The surface this binder covers on RusA, a prophage-encoded Holliday junction resolvase from Succinivibrio, spans several strands, parts of the neighbouring helices and a loop. The binder is a helical miniprotein of 92 residues.

Target sequence: MKISFFVPGKPRGKGRPRFFKGHAVTDSKTREYEALVGERAQAAMNDLARCIGLKEADAIIDKPCDVYVVAFFAVPKSYSKVKRECALNQVLKPNKPDADNIAKIVLDGMNGIAFSDDAHVWRVVCEKRYSDTIEGVQVNVYWEEV

Starting binder: SVRKKIEKLFKAIDVEFEAVLDLIFSNKSTNKQAEKAINLFEEIMKKGVKEIRKKIKKGDKELEEKADNQEEFVEDKTKDLRELLEYRKEFQ

Here is the predicted structure of the unmutated complex.
């Protein structure tokens, strides 16, 4: 079993929370991106449920699954021609956000939507790549058929 | 059996969808090449559903519904690929 979805826009990460007056604070763009992850995951789950003849509520993953994440970053316009070519040939890799923070926002966005509990995710692979054709995050989730 | 052909088609749709995704994500593909690949994906996968329908025993509502679900899945995946290509065009 597999779902696949794309989250458009500049890839964002969800790092350690900042605290203000004892409460965790996350900026609005990070919250919006996490919500967009959830929207795209829900659409993919709904499409799968329809395809296999299940009700949407019955399609949720409640077993071990793998998550694969590829974040595509625009090559900065300030790069020289040579540096741009290195980025596009994957010799040069994006530094920020950290790959684990990108994985975190993706998993949090899917939690309660694609899978019942992120504890079911036993393997996460997250890659960062430069691109001049697309910007966003591609997500694939795999699990055994019921 | 026809059930096994439907399962095989579902897996084939996933494989070909990933191949078209890889083409769209490629730094070297053109928008014209990507558009052609999407149209070919839809054409081939819908033809696969059509061939399966020919093998369904007349009046077998369960298998006809499964074939309908597969065709809708092809349409959903084709829509996803077209939306992604439109986003890519805007990014350029």
């Amino acid at each position: 079993m597999k779902i696949s979805f794309f989250v458009p826009g500049k890839p964002r990460g969800k790092g350690r929370p900042r605290f203000f007056k004892g409460h965790a604070v996350t900026d609005s763009k990070t919250r919006e991106y996490e919500a967009l992850v959830g929207e795209r995951a829900q659409a993919a789950m709904n499409d799968l449920a329809r395809c296999i003849g299940l009700k949407e509520a019955d399609a949720i993953i409640d077993k071990p699954c793998d998550v694969y994440v590829v974040a595509f970053f625009a090559v900065p316009k300030s790069y020289s021609k040579v540096k741009r070519e290195c980025a596009l040939n994957q010799v040069l890799k994006p530094n920020k956000p950290d790959a684990d923070n990108i994985a975190k926002i993706v998993l949090d966005g899917m939690n309660g939507i694609a899978f019942s509990d992120d504890a079911h995710v036993w393997r996460v692979v997250c890659e960062k790549r430069y691109s001049d054709t697309i910007e966003g995050v591609q997500v694939n989730v795999y699990w055994e058929e019921v | 059996s026809v059930r096994k052909k439907i399962e095989k088609l579902f897996k084939a749709i996933d494989v070909e969808f990933e191949a078209v995704l890889d083409l769209i994500f490629s730094n070297k593909s053109t928008n014209k090449q990507a558009e052609k690949a999407i149209n070919l994906f839809e054409e081939i996968m819908k033809k696969g559903v059509k061939e399966i329908r020919k093998k369904i025993k007349k009046g077998d509502k369960e298998l006809e519904e499964k074939a309908d679900n597969q065709e809708e899945f092809v349409e959903d995946k084709t829509k996803d690929l077209r939306e992604l290509l439109e986003y890519r065009k805007e990014f350029q």

All structures and outcomes here are computed, with none measured. Each variant is compared with the parent, the best design up to that point, and changes are always in the binder.

Q: What comes of E to D at position 18, D to V at 76 and K to R at 79? The first lies in helix 1 and the others in helix 3. The starting design has no reliable placement on the target, so their contacts are unknown.

A: The predicted effect is negative, and the changes are dropped. The variant cannot be placed reliably either, so no contacts explain the result.

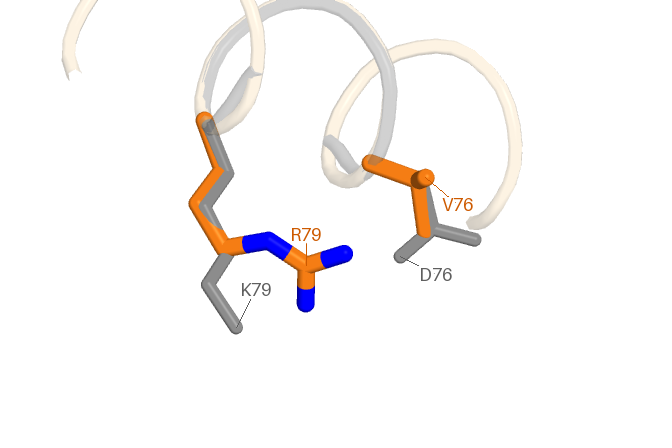
D to V at 76 and K to R at 79, with the old binder overlaid on the new pose: old side chains are gray, new ones orange, and target residues (none near enough here) blue. These views use one predicted model apiece and draw its polar contacts as dashes; only those that persist from model to model count as bonds in the text.

Q: What about L to A at position 21 in helix 1, N to G at loop position 27, and E to Q at 72 and L to A at 84 in helix 3? None has a known target partner.

A: Together they have a negative predicted effect, and the parent stays. The placement remains uncertain, as does the cause.

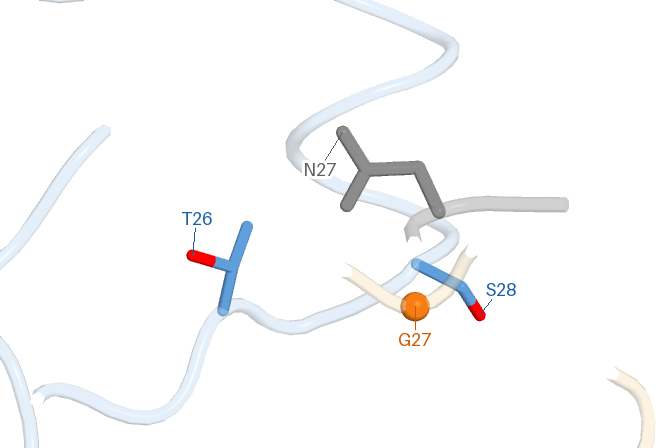
N to G at 27 near target T26 and S28, with the old binder overlaid on the new pose.

Q: How does L to V at position 21 fare alone? The leucine's contacts are still unknown.

A: The predicted effect is negative, so leucine remains. Valine generally suits helices less well, which might matter, but there is no dependable complex to inspect.

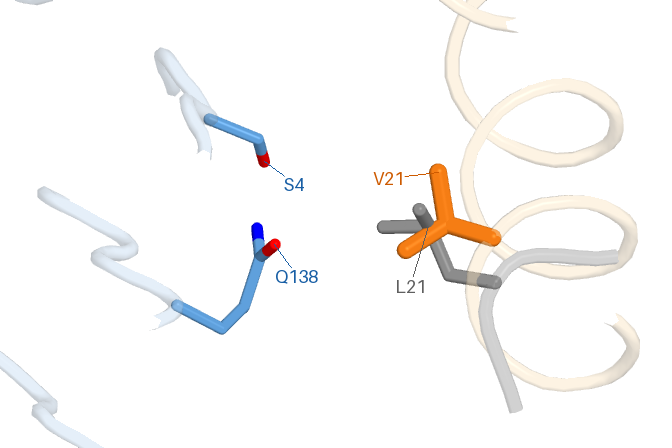
L to V at 21, with target S4 and Q138.

Q: What does E to D at position 18 do by itself? The glutamate has no assignable contacts.

A: The predicted effect is large and positive, and this variant becomes the parent. The binder now takes a definite position, with its D18 forming a salt bridge to target K2. Aspartate keeps the charge but is one carbon shorter, so it probably holds the carboxylate at a better distance. Its earlier companions at 76 and 79 apparently masked this benefit.

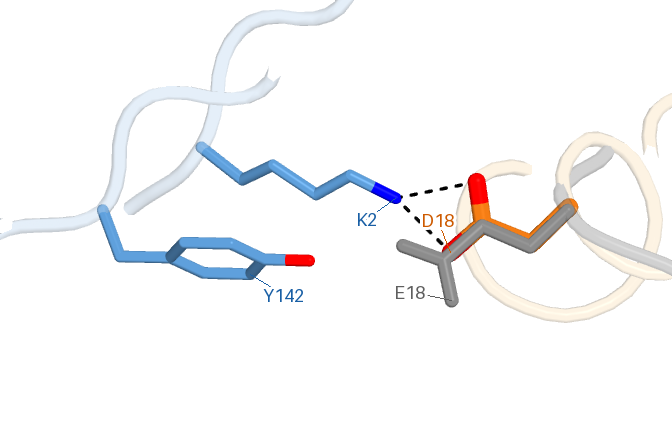
E to D at 18, with target K2 and Y142.

Q: What follows from I to A at position 24 in helix 1, with E to T at 72, L to S at 84 and F to P at 91 in helix 3? Binder I24 grazes target T133, E72 forms a salt bridge with target R50, L84 rests on target F6, and F91 covers target A74 and the loop from D132 to E135.

A: A strongly negative predicted effect leaves the parent in place. The binder no longer docks convincingly. Lost hydrophobic bulk, a missing charge pair and proline in a helix could each contribute.

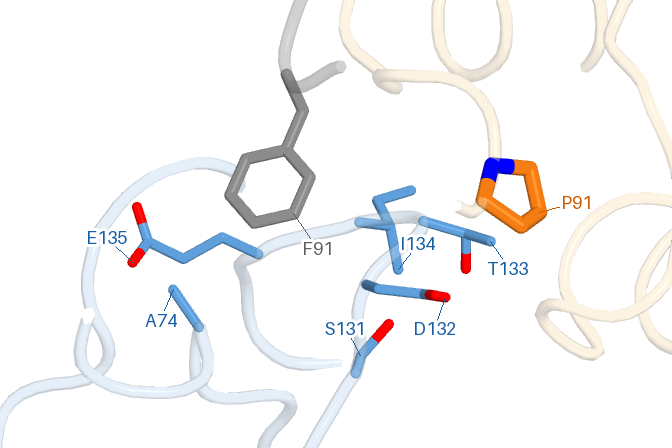
F to P at 91, overlaid on the parent's pose, with target A74 and S131 to E135.

Q: What happens with R to Y at position 88? This helix 3 arginine lies against target T133.

A: The predicted effect is sharply negative, and arginine is retained. The variant has no settled placement. A rigid ring may fit beside the target loop less easily than a flexible, charged chain.

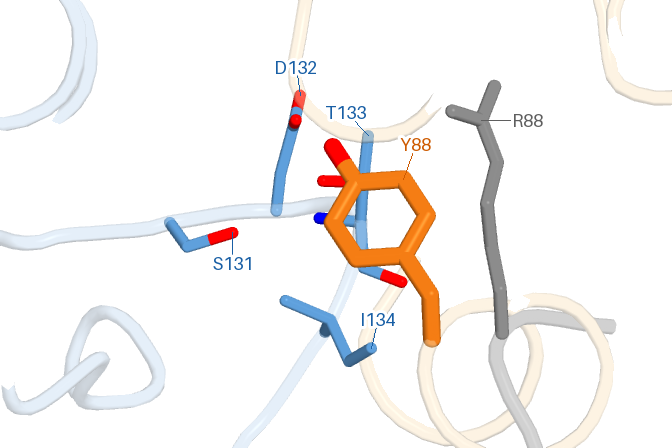
R to Y at 88, overlaid on the parent's pose, with target S131 to I134.

Q: And F to A at position 10? This helix 1 ring sits against target L48 and C51.

A: Here the predicted effect is large and negative, so the parent stands. The docking becomes uncertain, plausibly because alanine is too small to cover this hydrophobic patch on the target helix.

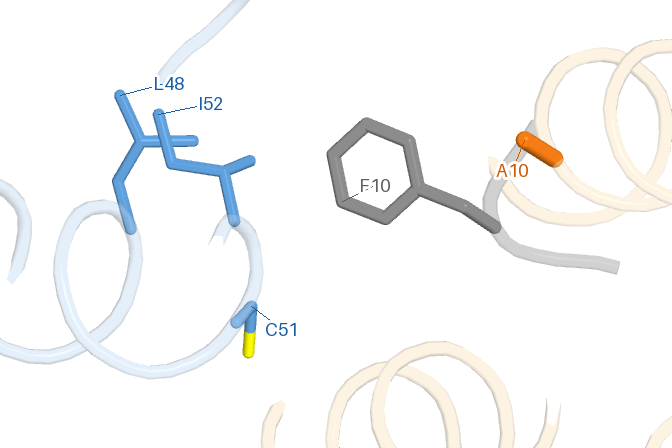
F to A at 10, with target L48, C51 and I52.

Q: What is the effect of E to Q at position 7, a helix 1 site with no lasting target contact?

A: The predicted effect is neutral, and the change is not kept. Glutamine finds no steady partner either, suggesting that this charge matters little to the interface.

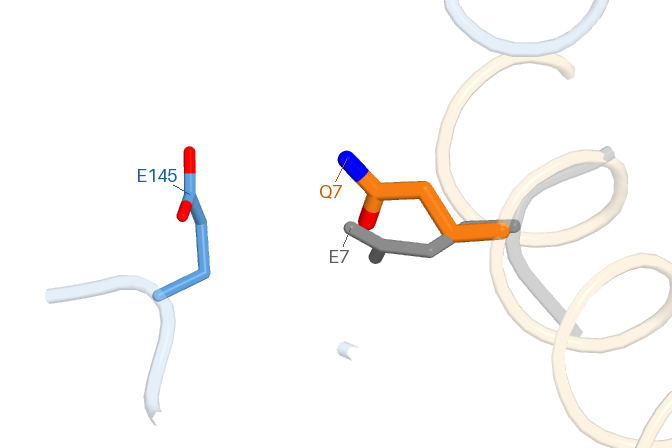
E to Q at 7, with target E145.

Q: How do F to R at position 10, L to K at 84 and F to Y at 91 fare together? The old side chains meet, respectively, target L48 and C51, target F6, and target A74 with the D132 to E135 loop.

A: Their predicted effect is strongly negative, and all are discarded. No clear binding position survives. Putting charges against hydrophobic patches is a likely cause, though the tyrosine's share cannot be separated.

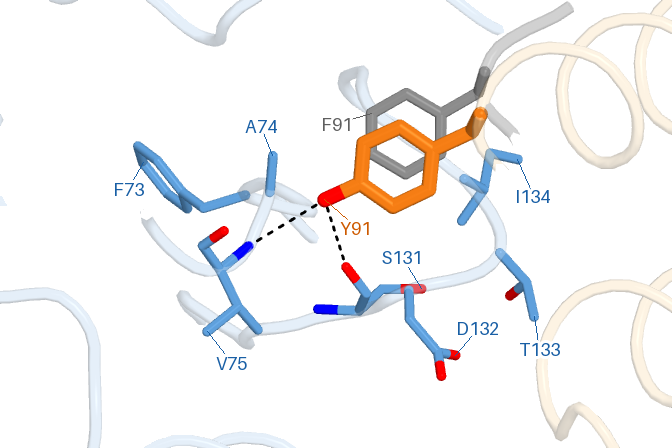
F to Y at 91, with target F73 to V75 and S131 to I134.

Q: What results from F to Q at position 10, N to V at 69, Q to M at 70 and R to Y at 88? Binder F10 touches target L48 and C51. In helix 3, N69 hydrogen-bonds to the backbone of target R50 and touches target C51, Q70 brushes that cysteine, and R88 meets target T133.

A: The parent stays, as the predicted effect is large and negative. The variant cannot be positioned with confidence. Tyrosine at 88 was damaging alone and may suffice to explain this, so little can be learned about the other changes.

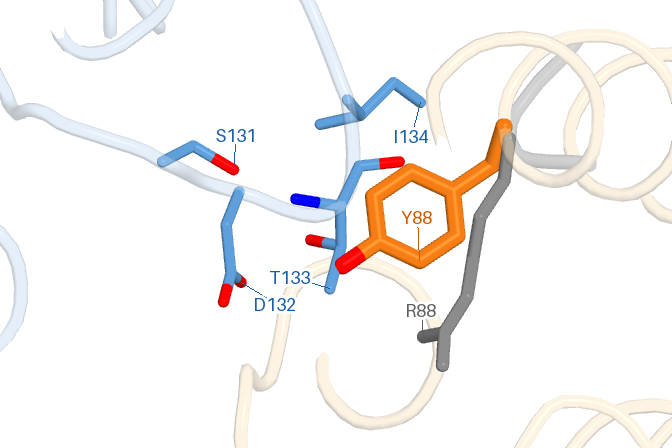
R to Y at 88 beside target S131 to I134, with this variant overlaid on the parent's pose.

Q: What about F to R at position 25? This helix 1 ring nestles among target F6, F72, I134 and Q138, while its backbone hydrogen-bonds to target T133.

A: The predicted effect is heavily negative, and the change is rejected. The complex loses its definite arrangement, probably because this mostly nonpolar site cannot compensate for burying a charge.

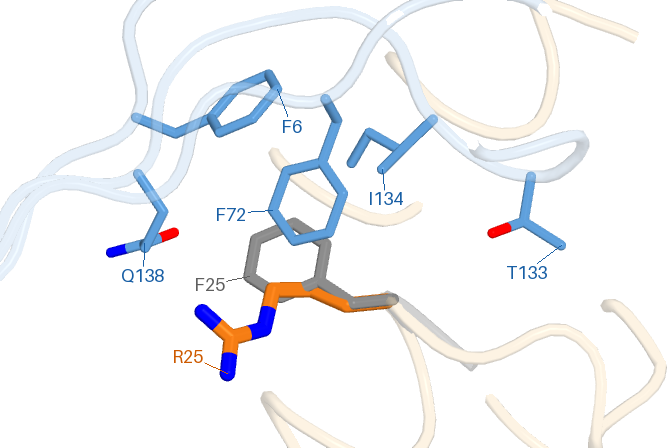
F to R at 25, with target F6, F72, T133, I134 and Q138.

Q: What does L to Q at position 21 bring? In the present parent, leucine only skims target S4 and Q138.

A: A large positive predicted effect makes this the new parent. Binder Q21 lies against target Q138 and hydrogen-bonds to it. Elsewhere, binder N27 trades a hydrogen bond with the backbone of target L88 for one with target D132. An amide likely suits these polar strand residues because it offers bonds that neither leucine nor the earlier valine and alanine side chains can make.

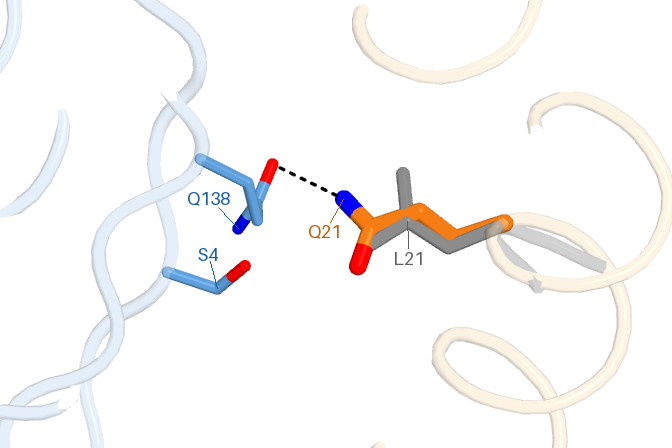
L to Q at 21, with target S4 and Q138.

Q: What comes of F to H at position 17, L to D at 40, D to V at 76 and K to Y at 77? Binder F17 in helix 1 and K77 in helix 3 lightly touch target S4, while L40 in helix 2 has no steady target partner. Binder D76 forms a salt bridge with target R50 but presses against the like-charged target D47.

A: The predicted effect is positive, and all four are carried forward. Binder H17 touches and hydrogen-bonds to target K2, Y77 bonds to that lysine's backbone, V76 rests on target D47 and C51, and D40 stays out of the interface.

Binder D14 also gains contact with target K2, D18 bonds to target Y142, and Q21 moves its hydrogen bond from target Q138 to S4. Binder F10 leaves target C51, and N27 loses a bond to target D132. Relieved repulsion and fuller engagement of target K2 are plausible reasons, but no single change can take the credit.

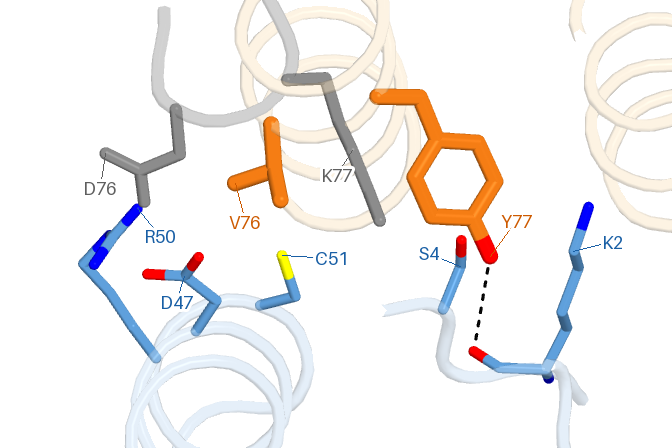
D to V at 76 and K to Y at 77, with target K2, S4, D47, R50 and C51.

Q: How does F to W at position 10 fare? The phenylalanine has no persistent target contact in this parent.

A: Its predicted effect is negative, so phenylalanine stays. Tryptophan makes no steady contact either, leaving the result unexplained by the interface. The larger ring might disturb the binder's own packing.

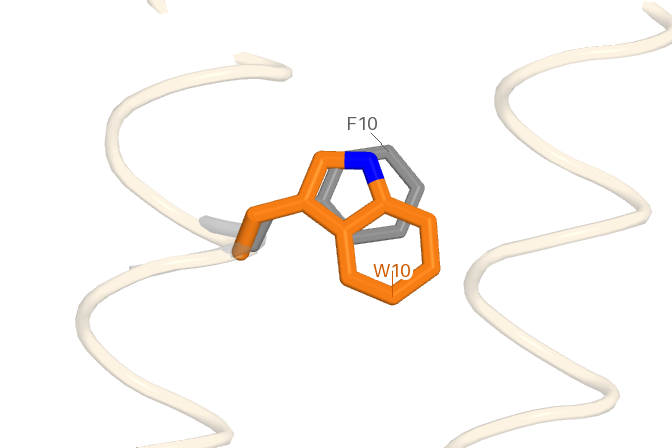
F to W at 10, with no target residue near enough to draw.

Q: What happens with H to Y at position 17, N to Q at 27 and F to L at 73? Binder H17 touches and bonds to target K2. Binder N27 touches target L88 and bonds to the backbones of target L88 and D132, while binder F73 in helix 3 covers target L48, C51 and I52.

A: The combination has a negative predicted effect and is set aside. Binder Y17 touches target K2 and S4 but bonds only to S4, Q27 lies on target D132 and T133 without the backbone bonds, and L73 reaches only target C51. Binder D18 and Q21 lose bonds to target Y142 and N140, respectively, and Y87 leaves target I134. Thinner packing and lost hydrogen bonds may both contribute.

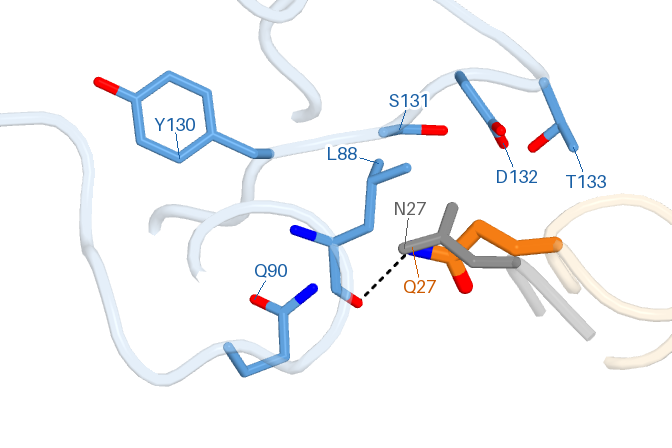
N to Q at 27, with target L88, Q90 and Y130 to T133.

Q: What does K to R at position 79 do alone? This helix 3 lysine has no consistent target partner.

A: The predicted effect is about neutral, and lysine is kept. Arginine forms a salt bridge with target D47 but also approaches the positive target R50, so attraction and repulsion may cancel.

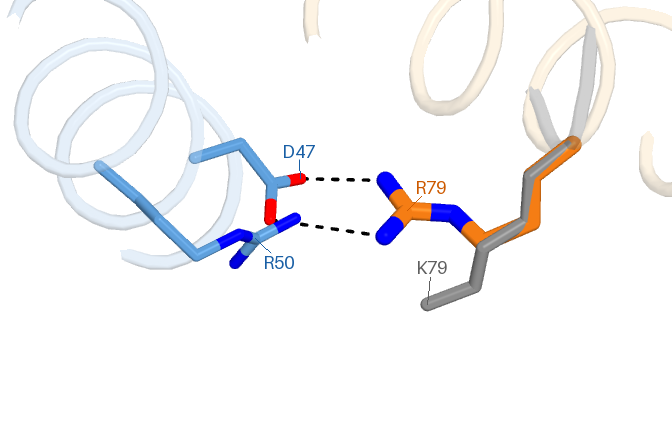
K to R at 79, with target D47 and R50.

Q: What follows from D to E at position 14, F to L at 25 and E to L at 72? Binder D14 in helix 1 touches target K2. Binder F25 sits among target F6, F72, I134 and Q138, with a backbone bond to target T133. Binder E72 pairs with target R50 and touches target C51.

A: The predicted effect is positive, and all three are adopted. Binder E14 touches target M1, hydrogen-bonds to its backbone, and bonds through its own backbone to target K2. Binder L25 retains target F72, I134 and Q138, while L72 retains target C51 without the salt bridge.

The backbone bond to target T133 now comes from binder S26. Binder Q21 and Y77 gain packing against target Q138 and K2, respectively, while N27 loses its bond to target D132 and Y87 its contact with target I134. Glutamate's longer reach may help, and leucine at 25 preserves the nonpolar character that arginine removed, but the contributions are not isolated.

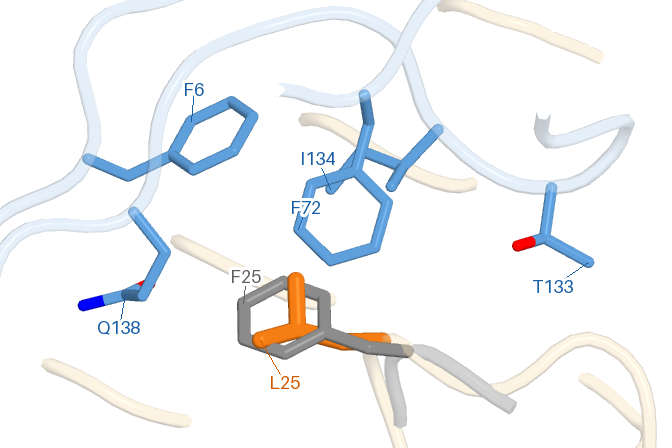
F to L at 25, with target F6, F72, T133, I134 and Q138.

This variant is the best design overall, with a confidently modelled interface and a large predicted gain over the start.

Final binder: SVRKKIEKLFKAIEVEHDAVQDLILSNKSTNKQAEKAINDFEEIMKKGVKEIRKKIKKGDKELEEKADNQELFVEVYTKDLRELLEYRKEFQ

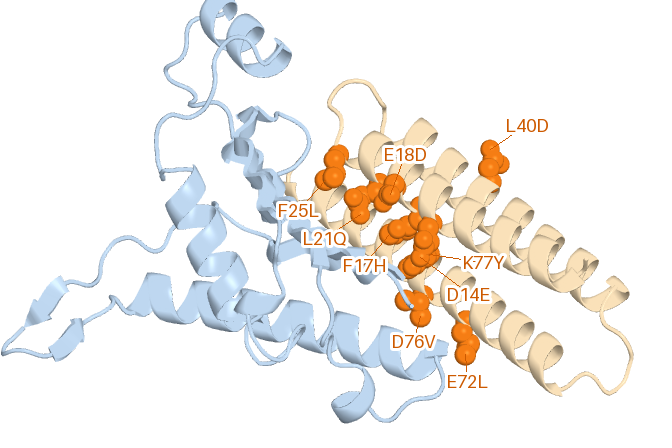
The whole final complex, with the target pale blue, the binder pale orange and side chains that differ from the start as orange spheres.

Along the target's strands, the predictions favor polar side chains of suitable length. The clearest cases are a short acid at binder position 18, facing target K2 and Y142, and glutamine at 21, facing target Q138 and N140. Binder E14, H17 and Y77 extend this network around target M1 and K2, though each arrived with other changes.

Hydrophobic packing is favored on either side. Binder F10 meets target M1, while F73, L72 and V76 cover the target helix around C51. Binder E75 and K79 border this patch, pairing with target R50 and D47 in the final model. Toward target F6, F72 and the D132 to E135 loop, the favored binder residues are nonpolar L25 and L84, aromatic Y87 and F91, and arginine at 88, with S26 and N27 adding hydrogen bonds.

The predictions argue against arginine at 25, tyrosine at 88, and either alanine or tryptophan at 10. Polar residues at 84 and proline at 91 are suspect, but were tried only in combinations. Near target D47 and R50, a charge that attracts one can repel the other, so an added salt bridge need not improve predicted binding.